Q: The target is a YolD-like family protein from Cytobacillus purgationiresistens.

Target sequence: MNLNVVLKNGSGAFFMVEQQALLKNFHEEDNKVLKPILDEQEMEQLGFLIMESLHYTLPIQITSWVDGYFEQIVGTVNKVDHLTKYIEIDKTEYKMRINIDNISNVKKV

Starting binder sequence: SPLAREALKLFFSEKEVRLFDRKYAEFKARFPGLSPAQEVQLRRAIARAILALRAEEEARRNQ

Here is the predicted structure of the unmutated complex.
């Protein structure tokens, strides 16, 4: 099959548009994890480490759930903003913002 | 401790923080002199109740 002919006839020469979308979405959906829900004991334990990091410059590792996946962020907390629901993590050369509602774990490094 | 109370409230909305503080103050006024262990259980009990209210509101909103 000539590639130029395929492009002229649209994207359907190898797969139908519906099939292409389905294949693209299957991989993403199969790998995604539901957002964990913290109970009150977990909130207290994780929150304590965050506040300790803020007050005493304690290095911590934060696990954040974003759009079906977990990220690990290492640094110290330099700001907590309850109104906008984010924390700011200071990493050696740059700062990151993490949504508090996405935090699933915190531990000392 | 003040740090422990602030730690729990990190995960609460402004409305939920106000509710927490009110219930905490009401309980302490009625039962002064709690031990440190009782303080932990009080904070957790109030937080648990707030999370239950949150879950009820979310369920109602999704109907």
């Amino acid at each position: 099959m000539n590639l130029n002919v395929v492009l002229k006839n649209g994207s359907g020469a190898f797969f139908m548009v519906e099939q292409q979308a389905l294949l693209k979405n299957f991989h993403e959906e199969d790998n995604k994890v539901l957002k964990p829900i913290l109970d009150e004991q977990e909130m207290e334990q994780l929150g304590f480490l965050i506040m300790e990091s803020l007050h005493y410059t304690l290095p911590i590792q934060i696990t954040s759930w974003v759009d079906g996946y977990f990220e690990q962020i290492v640094g110290t907390v330099n700001k907590v903003d309850h109104l906008t629901k984010y924390i700011e993590i200071d990493k050696t050369e740059y700062k990151m913002r993490i949504n508090i509602d996405n935090i699933s774990n915190v531990k000392k490094v | 401790s003040p740090l422990a109370r602030e730690a729990l409230k990190l995960f609460f909305s402004e409305k939920e923080v106000r509710l927490f503080d009110r219930k905490y103050a009401e309980f302490k006024a009625r039962f002064p002199g709690l031990s440190p262990a009782q303080e932990v259980q009080l904070r957790r009990a109030i937080a648990r109740a707030i999370l239950a209210l949150r879950a009820e509101e979310e369920a109602r909103r999704n109907q």

A: Every structure and binding outcome here is computed from models, not measured.

Q: What does Leu10Val do in the first round?

A: It is predicted to improve binding greatly and becomes the running best. In the binder's first helix, Leu10 touches target Gly47, Ile50, Met51 and His82, and valine keeps all but His82. Binder Leu3 gains target Glu52, His55 and Tyr56, while binder Phe11 loses target Ile100. The shorter side chain may let the helix settle differently against the target.

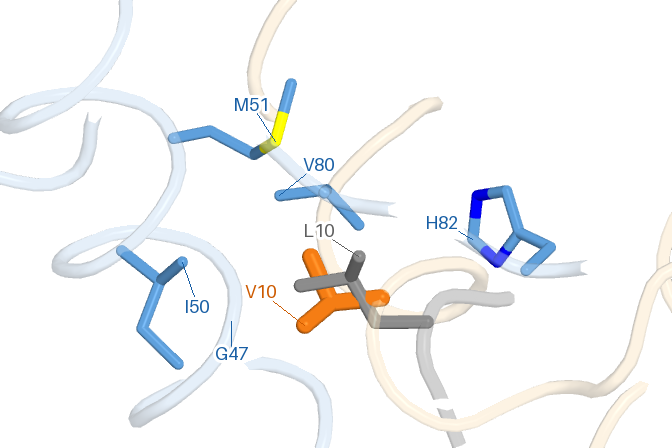
Leu10Val, with the old side chain gray, the new one orange, and target Gly47, Ile50, Met51, Val80 and His82 blue. Dashes in these pictures mark polar contacts in a single prediction; the text goes by what most predictions agree on, which may be fewer bonds.

Q: How about Phe11Val, next door?

A: Computed binding goes down sharply. Binder Phe11 lies against target Leu38, Met43, Leu46, Gly47 and Ile103, whereas the variant cannot be placed reliably. Valine is also hydrophobic, but probably too small to span that nonpolar patch.

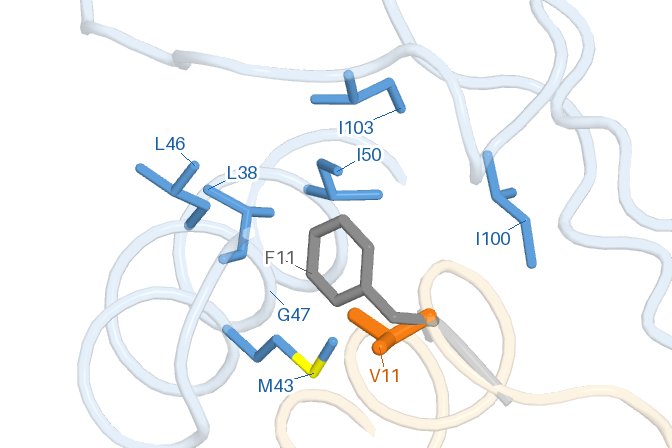
Phe11Val laid onto the earlier pose, near target Leu38, Met43, Leu46 and Ile103.

Q: What happens with Arg48His and Leu51Lys in the third helix?

A: The pair is predicted to be highly deleterious. Binder Arg48 forms a salt bridge with target Glu40, and binder Leu51 touches Glu40 and Met43. No dependable arrangement emerges for the variant. A shorter, mostly uncharged histidine could lose the bridge, and lysine could suit the methionine poorly, but the effects cannot be separated.

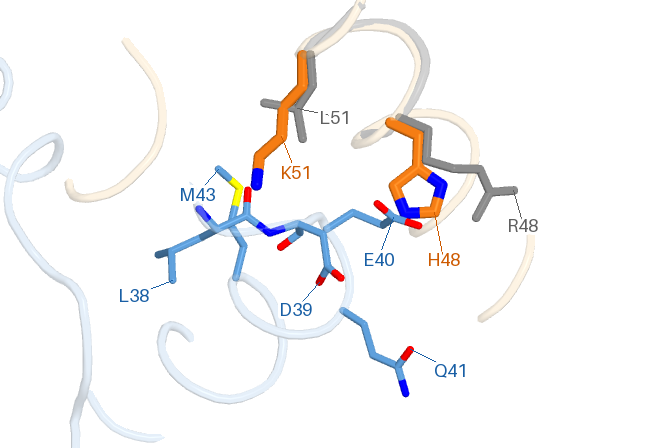
Arg48His and Leu51Lys overlaid on the earlier pose, near target Asp39, Glu40 and Met43.

Q: And Ala4Tyr with Phe11Met?

A: That design is much less likely to bind, by the model, and its placement is uncertain. Binder Ala4, in the first helix, only grazes target Glu44 and Phe48, so tyrosine might crowd them. Methionine at 11 replaces a flat ring with a flexible chain on the nonpolar patch. Either mutation could be responsible.

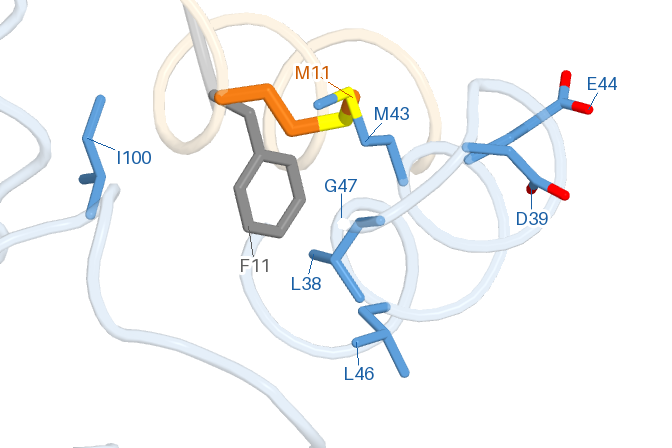
Phe11Met laid onto the earlier pose, near target Leu38, Met43, Leu46 and Ile100.

Q: How do Leu3Ile and Leu8Phe fare?

A: They give a poorer predicted binder than the running best. Both sit in the first helix. Ile3 keeps target Phe48 and Tyr56 but loses Glu52 and His55. Leu8 touches target Glu40, Met43 and Glu44, while Phe8 finds no lasting partner. Despite some new contacts elsewhere, the backbone hydrogen bonds from binder Phe12 and Glu14 to target His82 disappear. Shape seems to matter even among hydrophobic residues.

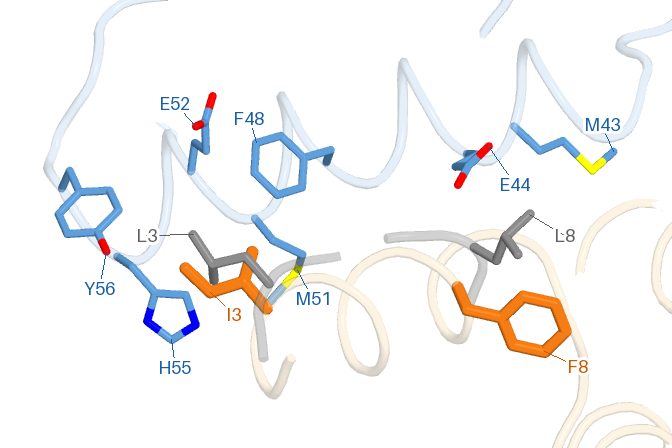
Leu3Ile and Leu8Phe with target Met43, Glu44, Phe48, Glu52, His55 and Tyr56.

Q: What about Phe12Tyr, in the loop after the first helix?

A: It is predicted to impair binding. Phe12 hydrogen-bonds to target His82 through its backbone, while Tyr12 instead rests against target Met43. Other contacts shift both ways: binder Glu6 gains a hydrogen bond to target His55, for instance, and binder Leu8 loses target Glu40. The added hydroxyl may reposition the loop and its neighbors.

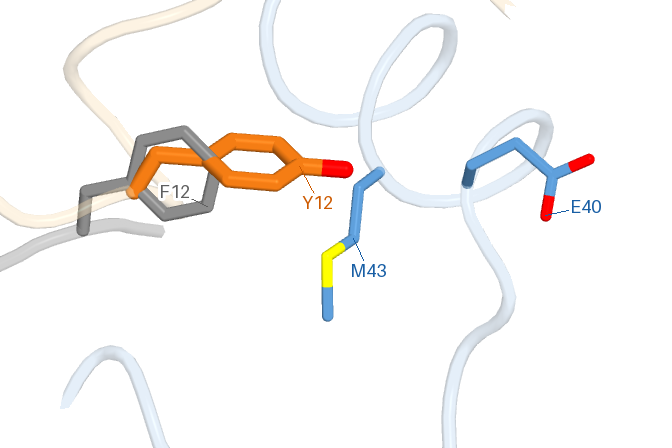
Phe12Tyr with target Glu40 and Met43.

Q: What comes of Phe12Arg together with Arg48Ile?

A: Computed binding falls steeply, with no trustworthy complex to inspect. Isoleucine cannot reproduce the salt bridge from binder Arg48 to target Glu40, and arginine at 12 might disturb the loop that meets target His82. Their shares of the loss are unknown.

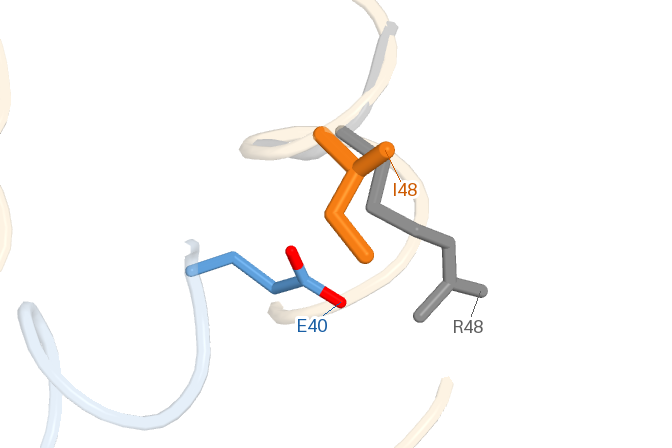
Arg48Ile overlaid on the earlier pose, beside target Glu40.

Q: What do Ala4Val and Arg44His do?

A: Together they are predicted to be beneficial, and they join Leu10Val in the running best. Val4 sits against target Phe48, which alanine only brushes. In the third helix, binder His44 keeps arginine's contacts with target Glu40 and Gln41, and trades the salt bridge to target Glu44 for packing and a hydrogen bond. Closer fit at either site may outweigh the apparent costs: binder Leu3 loses target Tyr56, binder Leu51 loses target Glu40, and binder Arg54 nears the similarly charged target Lys85.

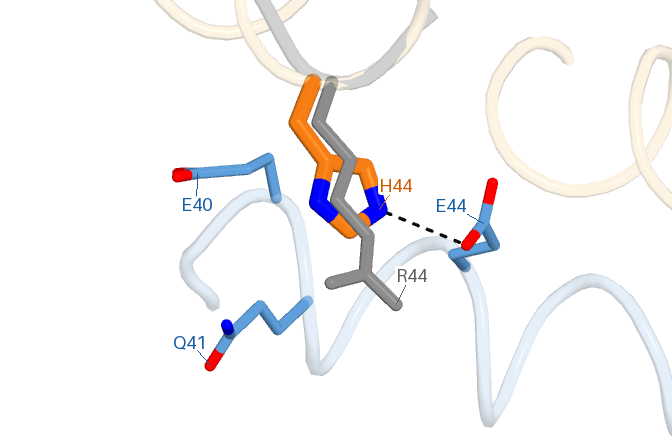
Arg44His with target Glu40, Gln41 and Glu44.

Q: From there, what about Arg43Val and His44Leu?

A: The result is a far poorer predicted binder, with no well-defined docking. Both original residues engage target Glu44, Arg43 by a salt bridge and His44 by a hydrogen bond. Valine and leucine side chains can make neither, which plausibly leaves that carboxylate short of polar partners.

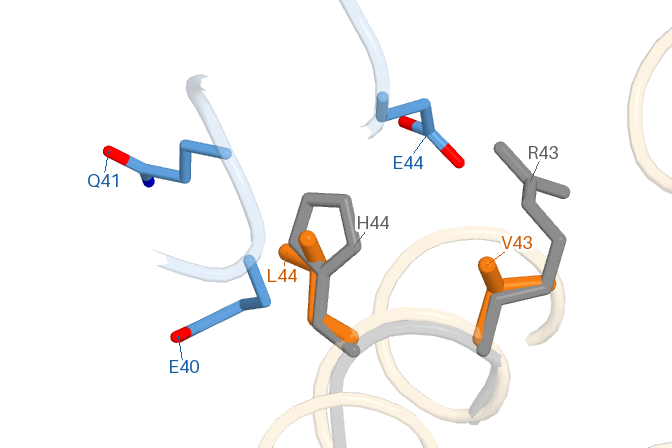
Arg43Val and His44Leu laid onto the earlier pose, near target Glu40, Gln41 and Glu44.

Q: And Val4Asp with Arg43Ala?

A: They are predicted to impair binding severely, and the variant's contacts cannot be read reliably. Aspartate puts a charge where valine meets target Phe48, on an already acidic helix, while alanine removes the salt bridge to target Glu44. Both are plausible liabilities, but neither is isolated.

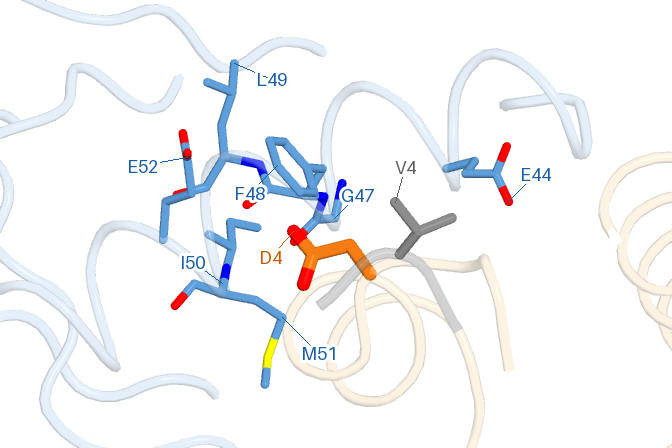
Val4Asp overlaid on the earlier pose, near target Glu44, Phe48, Met51 and Glu52.

Q: How does the round with Leu3Gln and Phe11Asn go?

A: By the model, binding becomes far less likely. Binder Leu3 lies along target Phe48, Glu52 and His55, and binder Phe11 covers the patch around target Met43 and Leu46. Polar amides probably replace that packing poorly, though there is no convincing complex to confirm it.

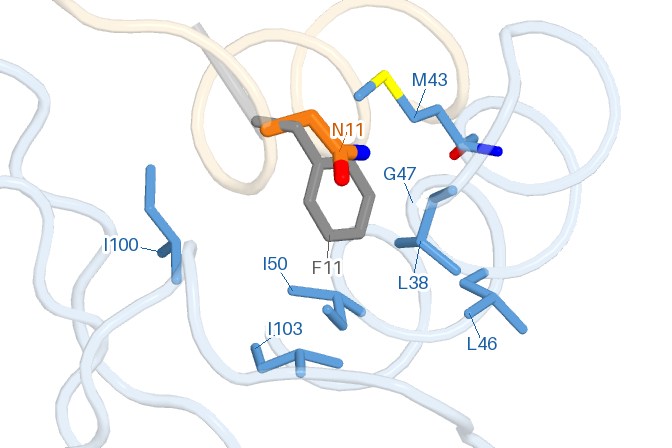
Phe11Asn laid onto the earlier pose, near target Leu38, Met43, Leu46 and Ile103.

Q: What about Phe11Ile with His44Arg?

A: This combination is predicted to be strongly deleterious and leaves the binder's position unresolved. It gives up histidine's hydrogen bond to target Glu44, but arginine at binder position 44 is compatible with the earlier complexes. Suspicion therefore falls more on isoleucine, whose branched shape may not cover the nonpolar patch as the ring does.

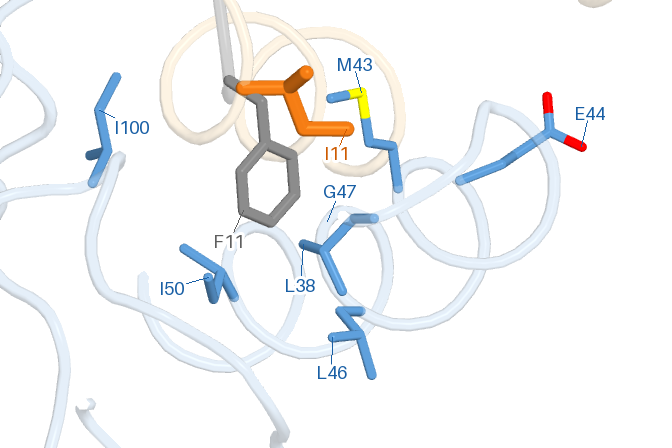
Phe11Ile overlaid on the earlier pose, near target Leu38, Met43, Leu46 and Ile100.

Q: What does Phe12Gly do alone?

A: Computed binding drops a long way, and the model settles on no clear placement. The contacts do not explain this, since glycine could still offer a backbone hydrogen bond to target His82. Phenylalanine may hold the loop in a particular shape that flexible glycine cannot maintain and even tyrosine alters.

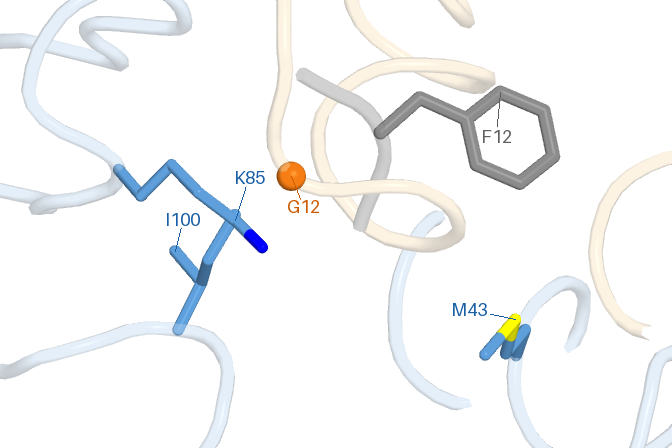
Phe12Gly laid onto the earlier pose, near target Met43, Lys85 and Ile100.

Q: And Val17His, in the second helix?

A: It makes a much poorer predicted binder. Val17 touches target His82, but the variant docks differently, with His17 against target Ile73 and Met96 and hydrogen-bonded to Tyr94 and the backbone of Gln72. The larger, polar ring may not fit the original site, and new hydrogen bonds elsewhere need not compensate.

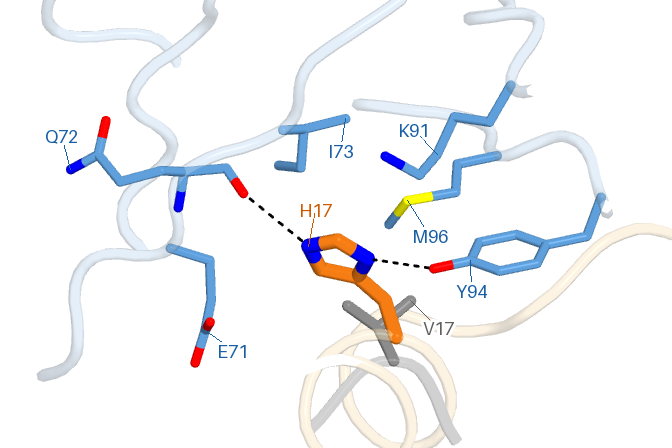
Val17His with the old binder laid onto the new pose, near target Gln72, Ile73, Tyr94 and Met96.

Q: What is the effect of Leu8Tyr?

A: It is predicted to impair binding greatly. Tyrosine touches and hydrogen-bonds to target Glu44, but gives up leucine's contacts with Glu40 and Met43. Although some packing is gained elsewhere, binder Glu14 loses both its packing and its backbone hydrogen bond with target His82. Along with the round containing Leu8Phe, this suggests that an aromatic ring fits poorly here.

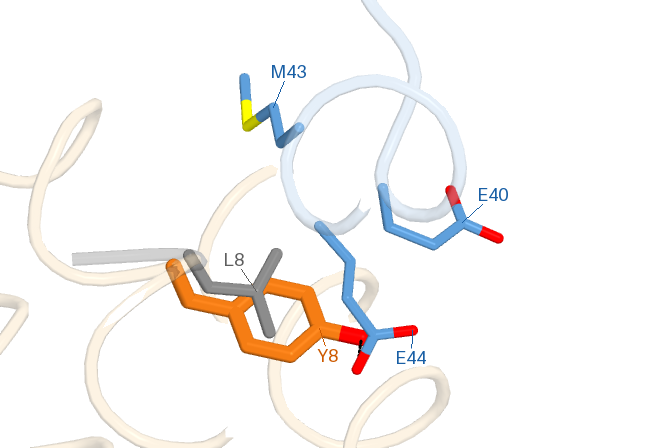
Leu8Tyr with target Glu40, Met43 and Glu44.

Q: How do Ser13Asp and His44Tyr compare with the running best?

A: Computed binding goes up, and both are kept. In the loop, Asp13 touches target Lys85 as serine does. Its negative charge may suit the lysine, though no salt bridge appears. Tyr44 retains histidine's contacts with target Glu40, Gln41 and Glu44, including the hydrogen bond, and binder Phe11 regains target Ile100. With such similar contacts, the gain cannot be assigned to either mutation.

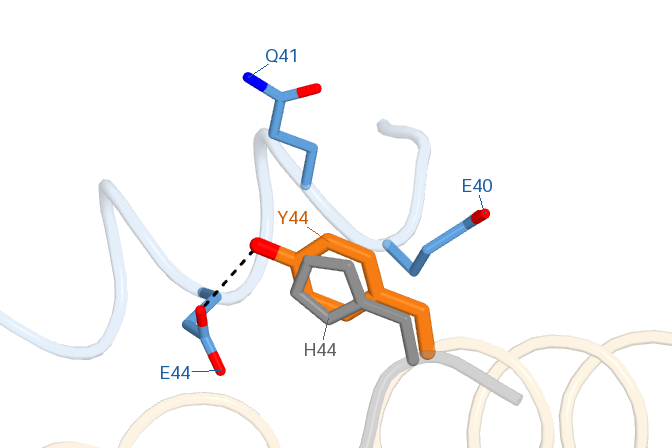
His44Tyr with target Glu40, Gln41 and Glu44.

Q: Which design is best overall?

A: The one carrying Ala4Val, Leu10Val, Ser13Asp and Arg44Tyr relative to the start. It is a far better predicted binder than the starting design, and its interface is modeled with confidence.

Final sequence: SPLVREALKVFFDEKEVRLFDRKYAEFKARFPGLSPAQEVQLRYAIARAILALRAEEEARRNQ

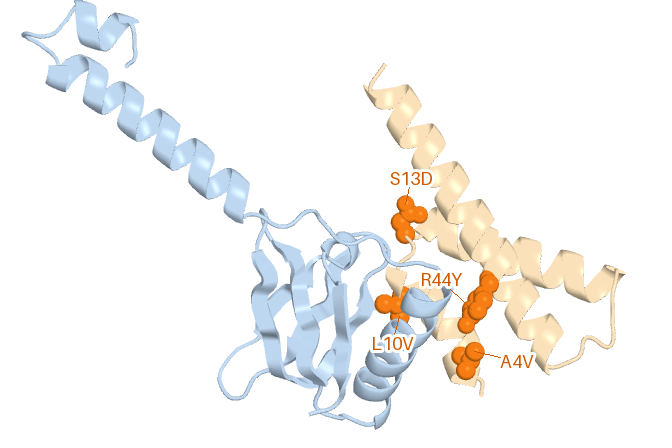
The whole final complex, with the target pale blue, the binder pale orange and the side chains that differ from the start as orange spheres.

Q: So what does this target want from a binder?

A: The predictions favor a first helix with closely fitted hydrophobic side chains. That means Leu3 and Val4 against target Phe48, Leu8 against target Met43, valine rather than leucine at 10 beside target Gly47, Ile50 and Met51, and Phe11 on the patch of target Leu38, Met43, Leu46, Ile100 and Ile103.

They also favor keeping Phe12 and a compact Val17, with backbone hydrogen bonds from binder positions 9, 12 and 14 to target His82. In the third helix, binder Arg43 and Arg48 pair with target Glu44 and Glu40 respectively, and binder Tyr44 both packs and hydrogen-bonds. Support for Val4, Asp13, Tyr44 and the two arginines comes only from paired mutations.

The clearest things to avoid, by the model, are valine at 11, tyrosine at 8, glycine or tyrosine at 12, and histidine at 17. The paired rounds also argue against other smaller replacements for Phe11, polar residues facing target Phe48, and removing the polar partners of the target's glutamates.